# Ranking minibinder variants against a bacterial HDIG domain-containing protein

Target, a bacterial HDIG domain-containing protein or one domain of it: MCPGGKGLRQPADIEGIIRRYYAPDSLACSVLKEHGAMVARKALDVAGRVEHLSPDRLFLEEAALLHDIGIILTHAPGIGCNGDKDYICHGYLGRELLEKEGLPEHGLVCERHIGLGLLASDIESHGLPLPRRDMLPITLEEKIICYADKFYSKNIGSLDREKTVDKVRQEVGRFGEDGLRRFEELHALFSR

Starting minibinder, 82 residues: MTVEEFLKENPYGRKMRKVLSPEEMEYVKRSMEQLSGSKDAEKIKTYLAINNEVIYEELNEEEQKTFDKLLKDAAEFVAASS

A model of the two together, with the target as the first chain:
């Protein structure tokens, strides 16, 4: 800690946390780390465009690196994840893991990044295998990471390729009118 | 008609069986079987799209279009069966 620097907090032990849940030589670990790094880089770029909103850069980097940590508990064999939960669950499962690590705010980023947000009413009325609560991004940092995440896939062949805005629009349109509308709201805020 | 029979008979299901592994096809099947209680096919399609996102991202553009047509038909099947 710097003398007189009372506003600084200690960085989270990202590598230690990941190693608790992921074998270091596994495909899942590689996917998590590479995808997280791409999203973190994009999130920090977005933060530079909205400095007037005072984004927390340390938190952005940490939360982006960890946002998908719950995938290890889901069934997604194409990315090396052989858990027993549906893929859509990785958000709230990530929250549960990070709460155990003492990182509840990072956990909220995990939970609130799925499909540009999910409502409790939709979870209940469609029988989704998720806790019945709203899962929409709320804070600036949650919104930045949710936005940045849409530009990168977990596809092994293209982990480091940033999608165009038009490709992102096409893909979030698969989440219906709400998905596209929420994306355009974030894009208007973050593309200046 | 069961979800398995739907997937075998649907033209997009037949096309996707040539592209997806048996494990991936089983994942799509189970994703459909876990949805319940809704007759809103557009919302069901949205949630099938979210749950099958990893599969979608592995596909080329033409395969992605076929997969989305399958998910649309799948959502209509689930809605009609609810």
């Amino acid at each position: 800690m710097c003398p007189g620097g009372k506003g600084l907090r200690q960085p989270a032990d990202i590598e230690g946390i990941i190693r608790r849940y992921y074998a270091p030589d596994s495909l899942a670990c590689s996917v998590l780390k590479e995808h997280g790094a791409m999203v973190a880089r994009k999130a920090l770029d977005v933060a530079g465009r909205v400095e007037h909103l005072s984004p927390d850069r340390l938190f952005l980097e940490e939360a982006a690196l960890l946002h998908d940590i719950g995938i290890i508990l889901t069934h997604a064999p194409g990315i090396g994840c052989n858990g027993d939960k549906d893929y859509i669950c990785h958000g709230y499962l990530g929250r549960e893991l990070l709460e155990k690590e003492g990182l509840p705010e990072h956990g909220l980023v995990c939970e609130r990044h799925i499909g540009l947000g999910l409502l409790a009413s939709d979870i209940e009325s469609h029988g989704l295998p998720l806790p019945r609560r709203d899962m929409l991004p709320i804070t600036l940092e949650e919104k930045i990471i949710c936005y940045a995440d849409k530009f990168y896939s977990k596809n092994i062949g293209s982990l480091d390729r940033e999608k165009t805005v038009d490709k992102v629009r096409q893909e979030v349109g698969r989440f219906g009118e709400d998905g596209l509308r929420r994306f355009e709201e974030l894009h208007a805020l973050f593309s200046r | 008609m069961t979800v398995e029979e739907f997937l075998k008979e649907n033209p997009y299901g037949r096309k996707m069986r040539k592209v997806l592994s048996p494990e991936e096809m089983e994942y799509v099947k189970r994703s459909m079987e876990q949805l319940s209680g809704s007759k809103d096919a557009e919302k069901i399609k949205t949630y099938l799209a979210i749950n099958n996102e990893v599969i979608y991202e592995e596909l080329n553009e033409e395969e992605q279009k076929t997969f989305d047509k399958l998910l649309k038909d799948a959502a209509e099947f689930v809605a009609a069966s609810s």

The binder's fourth helix lay across a hydrophobic patch formed by target I88, L118, L128 and F175. Around it were the target's acidic D86, D122, E171 and D178, its basic R174, and the histidines H75 and H126. All structures and binding outcomes here were computed, not measured.

Each candidate added one mutation to the incumbent, the best design so far, and replaced it only if it ranked higher.

## 1. Y56R

Binder Y56, on helix 4, rested against target E171 and R174. According to the model, Y56R likely had no real effect on binding, and the starting design stayed. The arginine formed a salt bridge with E171 but also lay against the positive R174, so attraction and repulsion may have cancelled.

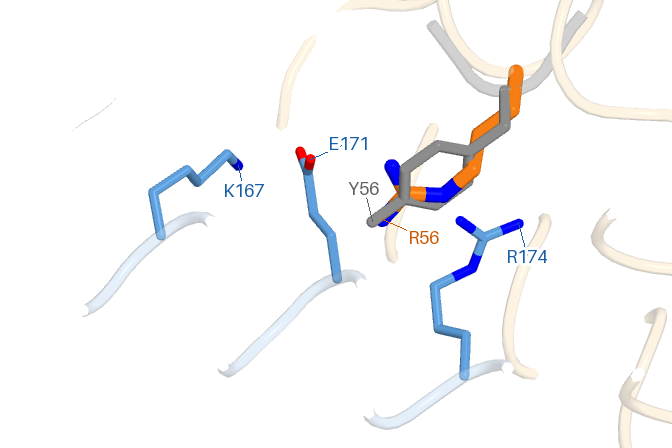
Y56R beside target E171 and R174, with the old side chain gray, the new one orange and target residues blue. Here and below, any dashes link polar atoms that lie close in one sampled model; only those that persist from model to model count as bonds in the text.

## 2. Y27W

Binder Y27, on helix 3, touched target H75 and hydrogen-bonded to the backbone of target Y87. When Y27W was examined, predicted binding was essentially unaffected, and the mutation was set aside. Tryptophan spread over target H75, A76, P77 and Y87, but the wider packing perhaps only repaid the lost hydrogen bond.

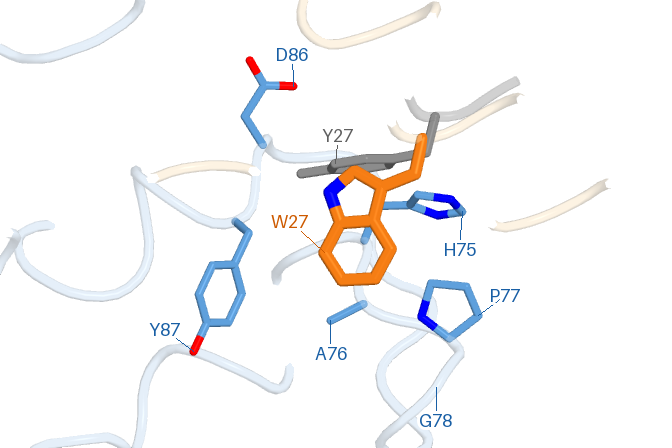
Y27W with target H75, A76, P77 and Y87.

## 3. I50M

Binder I50, on helix 4, sat between target I88 and F175. I50M was flagged as probably neutral for predicted affinity, so isoleucine stayed. Methionine kept both partners and reached target G115 and L118, a gain possibly offset by the cost of ordering a flexible side chain.

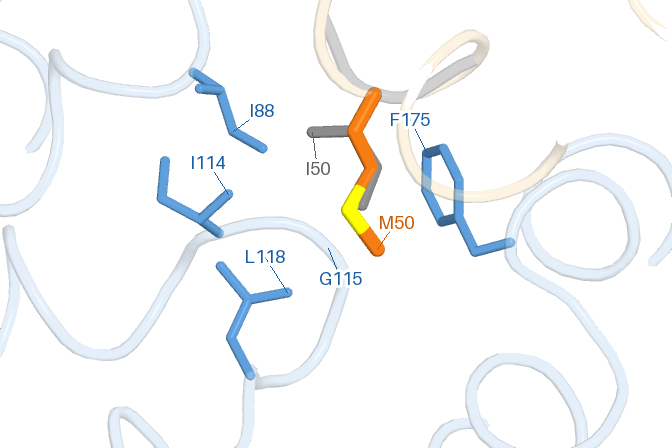
I50M among target I88, G115, L118 and F175.

## 4. Y47D

Binder Y47, on helix 4, nestled among target I88, L118, H126 and L128. Given Y47D, the candidate was expected to fall far short of the incumbent in binding. Aspartate held only H126, with a hydrogen bond, while the binder shifted and its S38 lost hold of that histidine. A short, charged group probably suited this greasy pocket poorly.

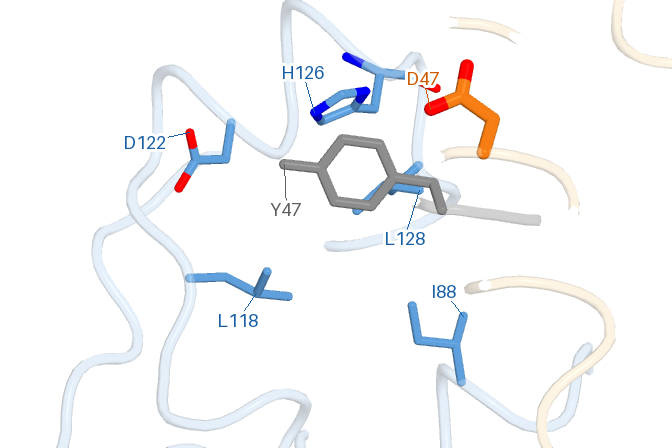
Y47D with target I88, L118, H126 and L128.

## 5. Y47F

Y47F removed only the hydroxyl from the same pocket-filling tyrosine. This candidate was predicted to bind more avidly than the incumbent and replaced it. The ring's own contacts narrowed to target L128, but binder T46 and A49 gained contacts with target F175, and binder I50 with target G115. Shedding the polar group may have let the helix settle better.

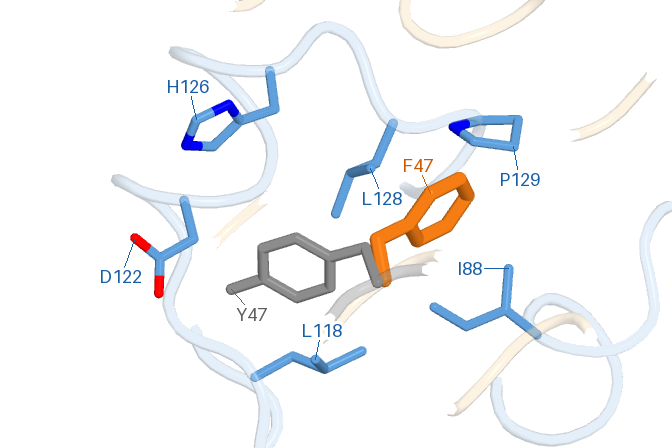
Y47F with target I88, L118, H126 and L128.

## 6. Y56D

Y56D put an acid in place of the binder ring lying against target E171 and R174. The model indicated that this likely weakened binding greatly, and it was dropped. The binder could not be placed reliably, leaving no new contacts to interpret. Since arginine was tolerated, the position may need reach, or may reject a negative charge beside E171.

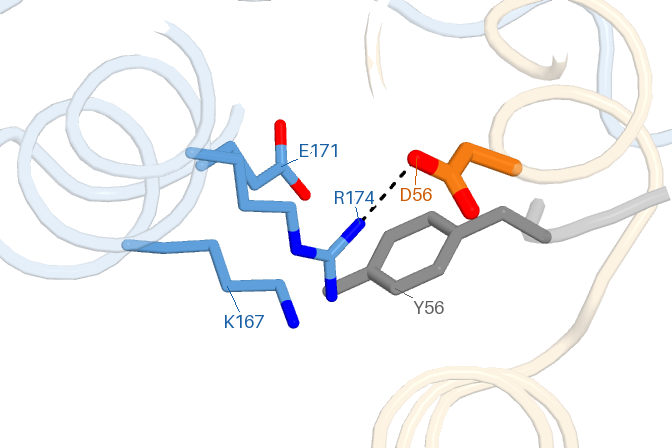
Y56D with target K167, E171 and R174.

## 7. K45D

Binder K45, on helix 4, only grazed target R174. With K45D, predicted binding was sharply diminished, so lysine stayed. Aspartate also made little contact, while binder Y27, K43 and N51 lost packing against target H75, D122 and D86, respectively. The local contacts did not explain the loss, though reversing a charge near an acid-rich site may have mattered.

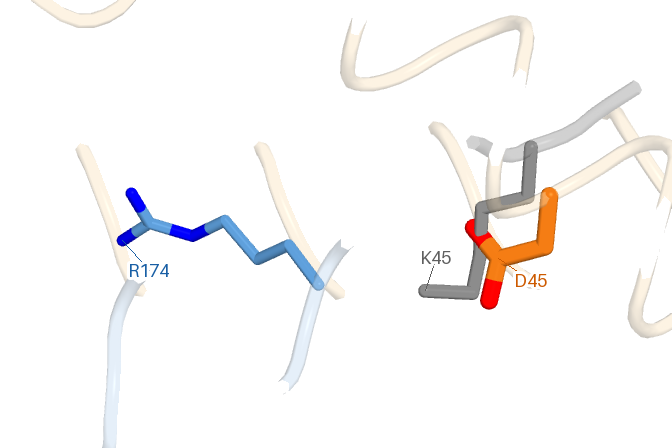
K45D near target R174.

## 8. Q34Y

Binder Q34, on helix 3, hydrogen-bonded to target D86. Q34Y registered as making little apparent difference to computed affinity and was not kept. Tyrosine leaned on target D86 and P129, seemingly an even trade of a hydrogen bond for packing.

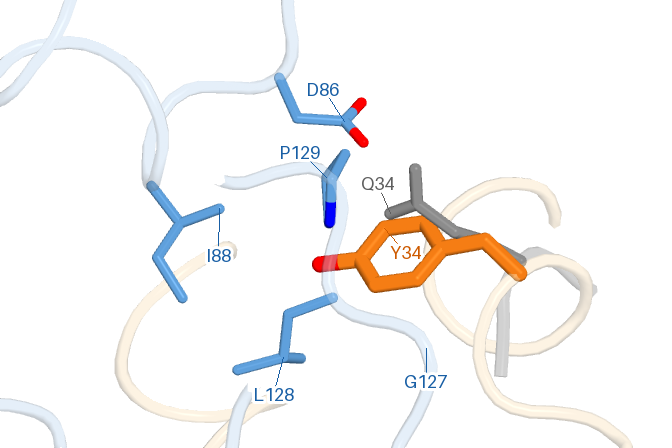
Q34Y beside target D86 and P129.

## 9. F47G

Binder F47 pressed against target L128. With F47G, the candidate was expected to trail the incumbent in binding by a wide margin. Glycine scarcely reached target H126 and L128, and binder S38 lost its hold on H126. Removing the ring probably left the pocket empty, and glycine may also have loosened the helix.

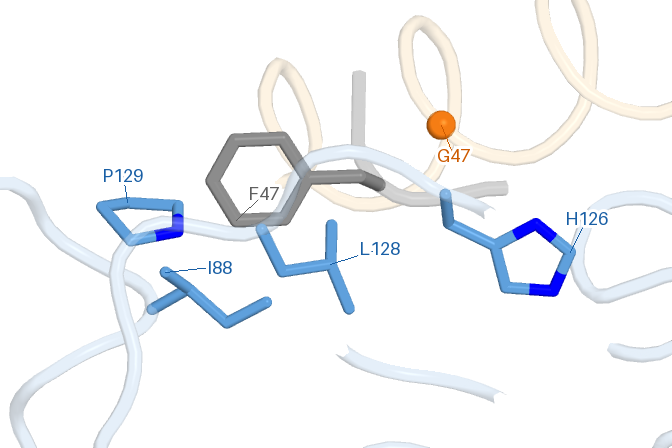
F47G with target I88, H126 and L128.

## 10. A49K

Binder A49, on helix 4, was tucked against target R174 and F175. The A49K binder was predicted to bind far less avidly than the incumbent. Lysine touched the same residues, but binder K43 lost its salt bridge to target D178. Extra bulk and positive charge beside R174 plausibly disturbed the seating of the helix.

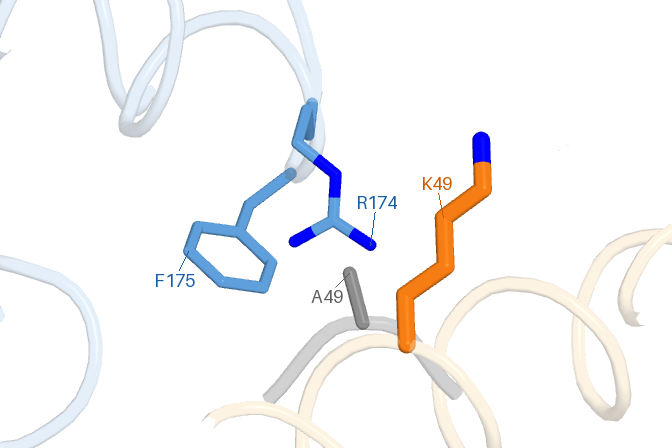
A49K beside target R174 and F175.

## 11. F47W

F47W enlarged the binder ring that contacted target L128. By the model's account, it likely diminished binding, and phenylalanine stayed. Tryptophan reached target I88, L118, D122, H126 and L128, so broader contact did not mean a better design. The larger ring may have crowded the pocket.

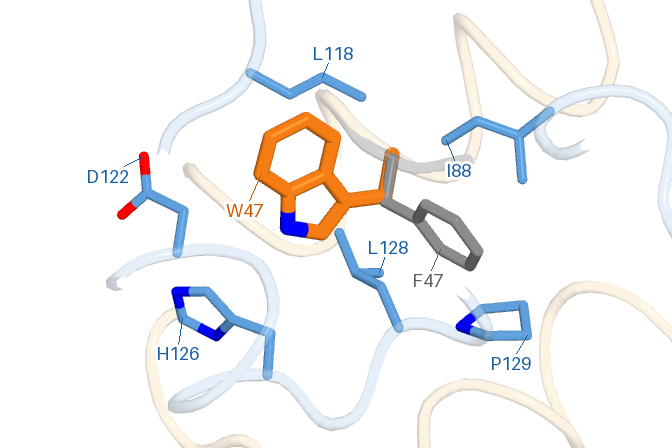
F47W among target I88, L118, D122, H126 and L128.

## 12. Y27D

Binder Y27 still touched target H75 and the backbone of target Y87. On examination, Y27D enhanced predicted binding, and it joined Y47F in the incumbent. Aspartate hydrogen-bonded to H75, binder E23 packed against that histidine, and binder R30 formed a salt bridge with target D86. As tryptophan had brought no gain, this edge seemed to reward a polar partner for H75 over added bulk.

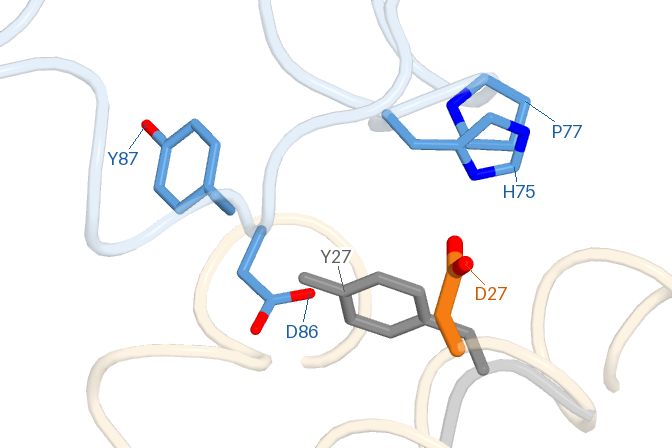
Y27D with target H75, D86 and Y87.

## 13. Q34M

Q34M removed the binder amide that hydrogen-bonded to target D86. The prediction flagged a possible affinity gain, and the mutation was carried forward. Methionine lay against target D86 and P129, as tyrosine had, so the contacts alone did not explain the difference. Its flexible chain may have fitted more easily, although tyrosine was tried before Y27D was present.

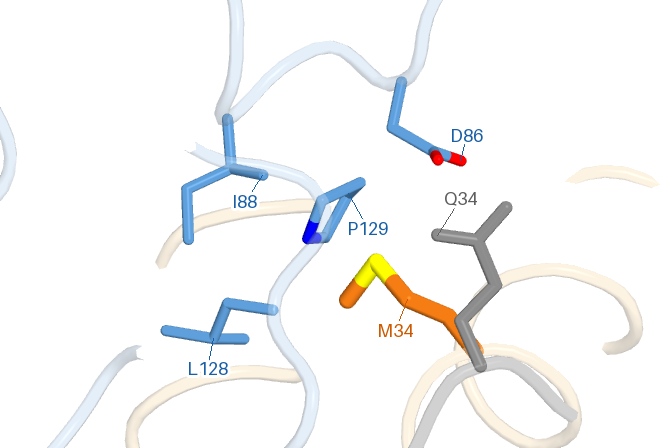
Q34M beside target D86 and P129.

## 14. N51Y

Binder N51, on helix 4, touched target I88 and hydrogen-bonded to the backbone of target Y87 and I88. Given N51Y, binding was expected to fall well below the incumbent's, a large loss. Tyrosine hydrogen-bonded to target D86 and met I88 and P129, but gave up the backbone bonds. The small amide had probably anchored the helix in a way the ring could not.

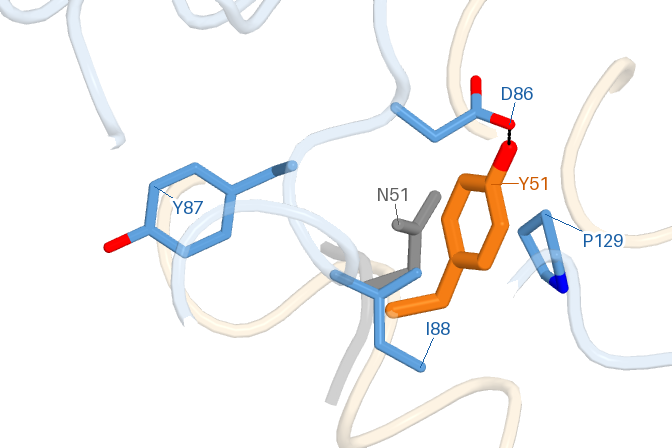
N51Y with target D86, Y87, I88 and P129.

## 15. R30H

In the current incumbent's model, binder R30 on helix 3 merely brushed target H75. The R30H candidate was predicted to bind about as avidly as the incumbent, and arginine stayed. Histidine hydrogen-bonded to target D86, which perhaps added little at an edge where water competes.

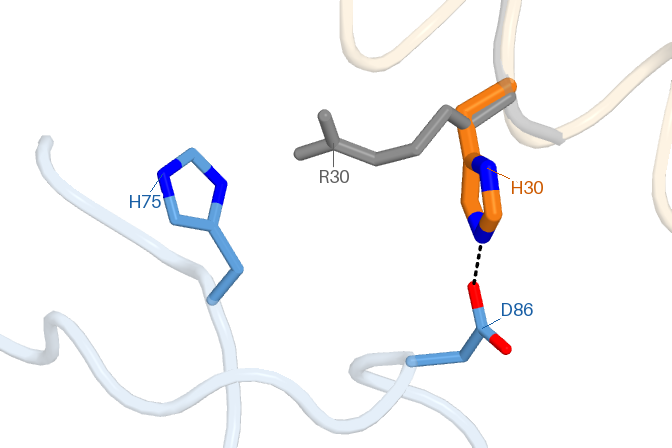
R30H near target H75 and D86.

## 16. T46I

Binder T46, on helix 4, rested on target F175. The model suggested that T46I likely left binding about the same, and it was not adopted. Isoleucine extended the contact to target G176, but binder K43 lost its salt bridge with target D178, possibly cancelling the benefit.

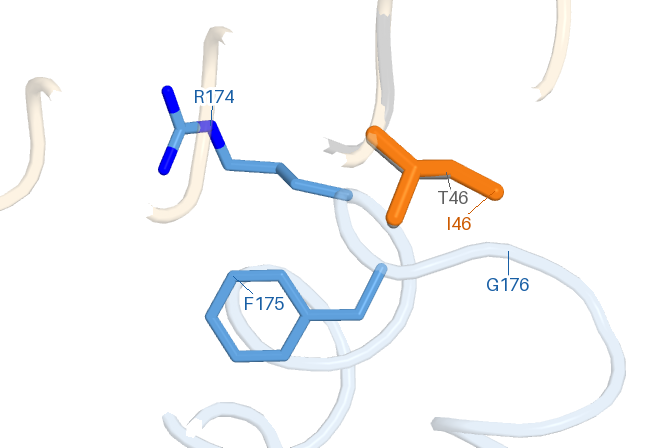
T46I beside target F175 and G176.

## The final design and what the target wants

The best design carried Y47F, Y27D and Q34M. It ranked far above the start in predicted binding, with a confidently modelled interface.

Final sequence: MTVEEFLKENPYGRKMRKVLSPEEMEDVKRSMEMLSGSKDAEKIKTFLAINNEVIYEELNEEEQKTFDKLLKDAAEFVAASS

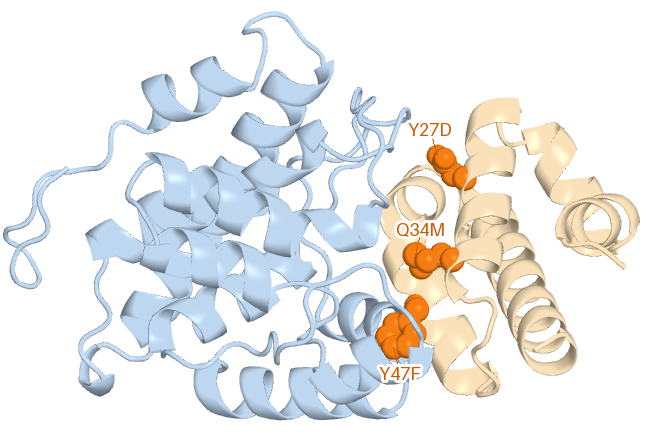
The final complex, with the target pale blue, the binder pale orange and the side chains changed by Y27D, Q34M and Y47F as orange spheres.

The predictions favored a binder whose fourth helix carried the interface. Phenylalanine suited position 47 best, ending up against target D122, H126 and L128. Position 50 accepted isoleucine or methionine against target I88 and F175, position 49 did better small, and asparagine at 51 held the backbone of target Y87 and I88. Position 56 took a long side chain, tyrosine or arginine, beside target E171 and R174. Binder K43, never itself varied, formed salt bridges with target D122 and D178.

On helix 3, the models preferred aspartate at 27 to pair with target H75, and methionine at 34 to cover target D86 and P129. Binder positions 30 and 46 each tolerated the one substitution tried. The predictions disfavored aspartate at 45, 47 or 56, glycine or tryptophan at 47, lysine at 49 and tyrosine at 51. Overall, they rewarded side chains of fitting size and polarity over those that simply touched more of the target.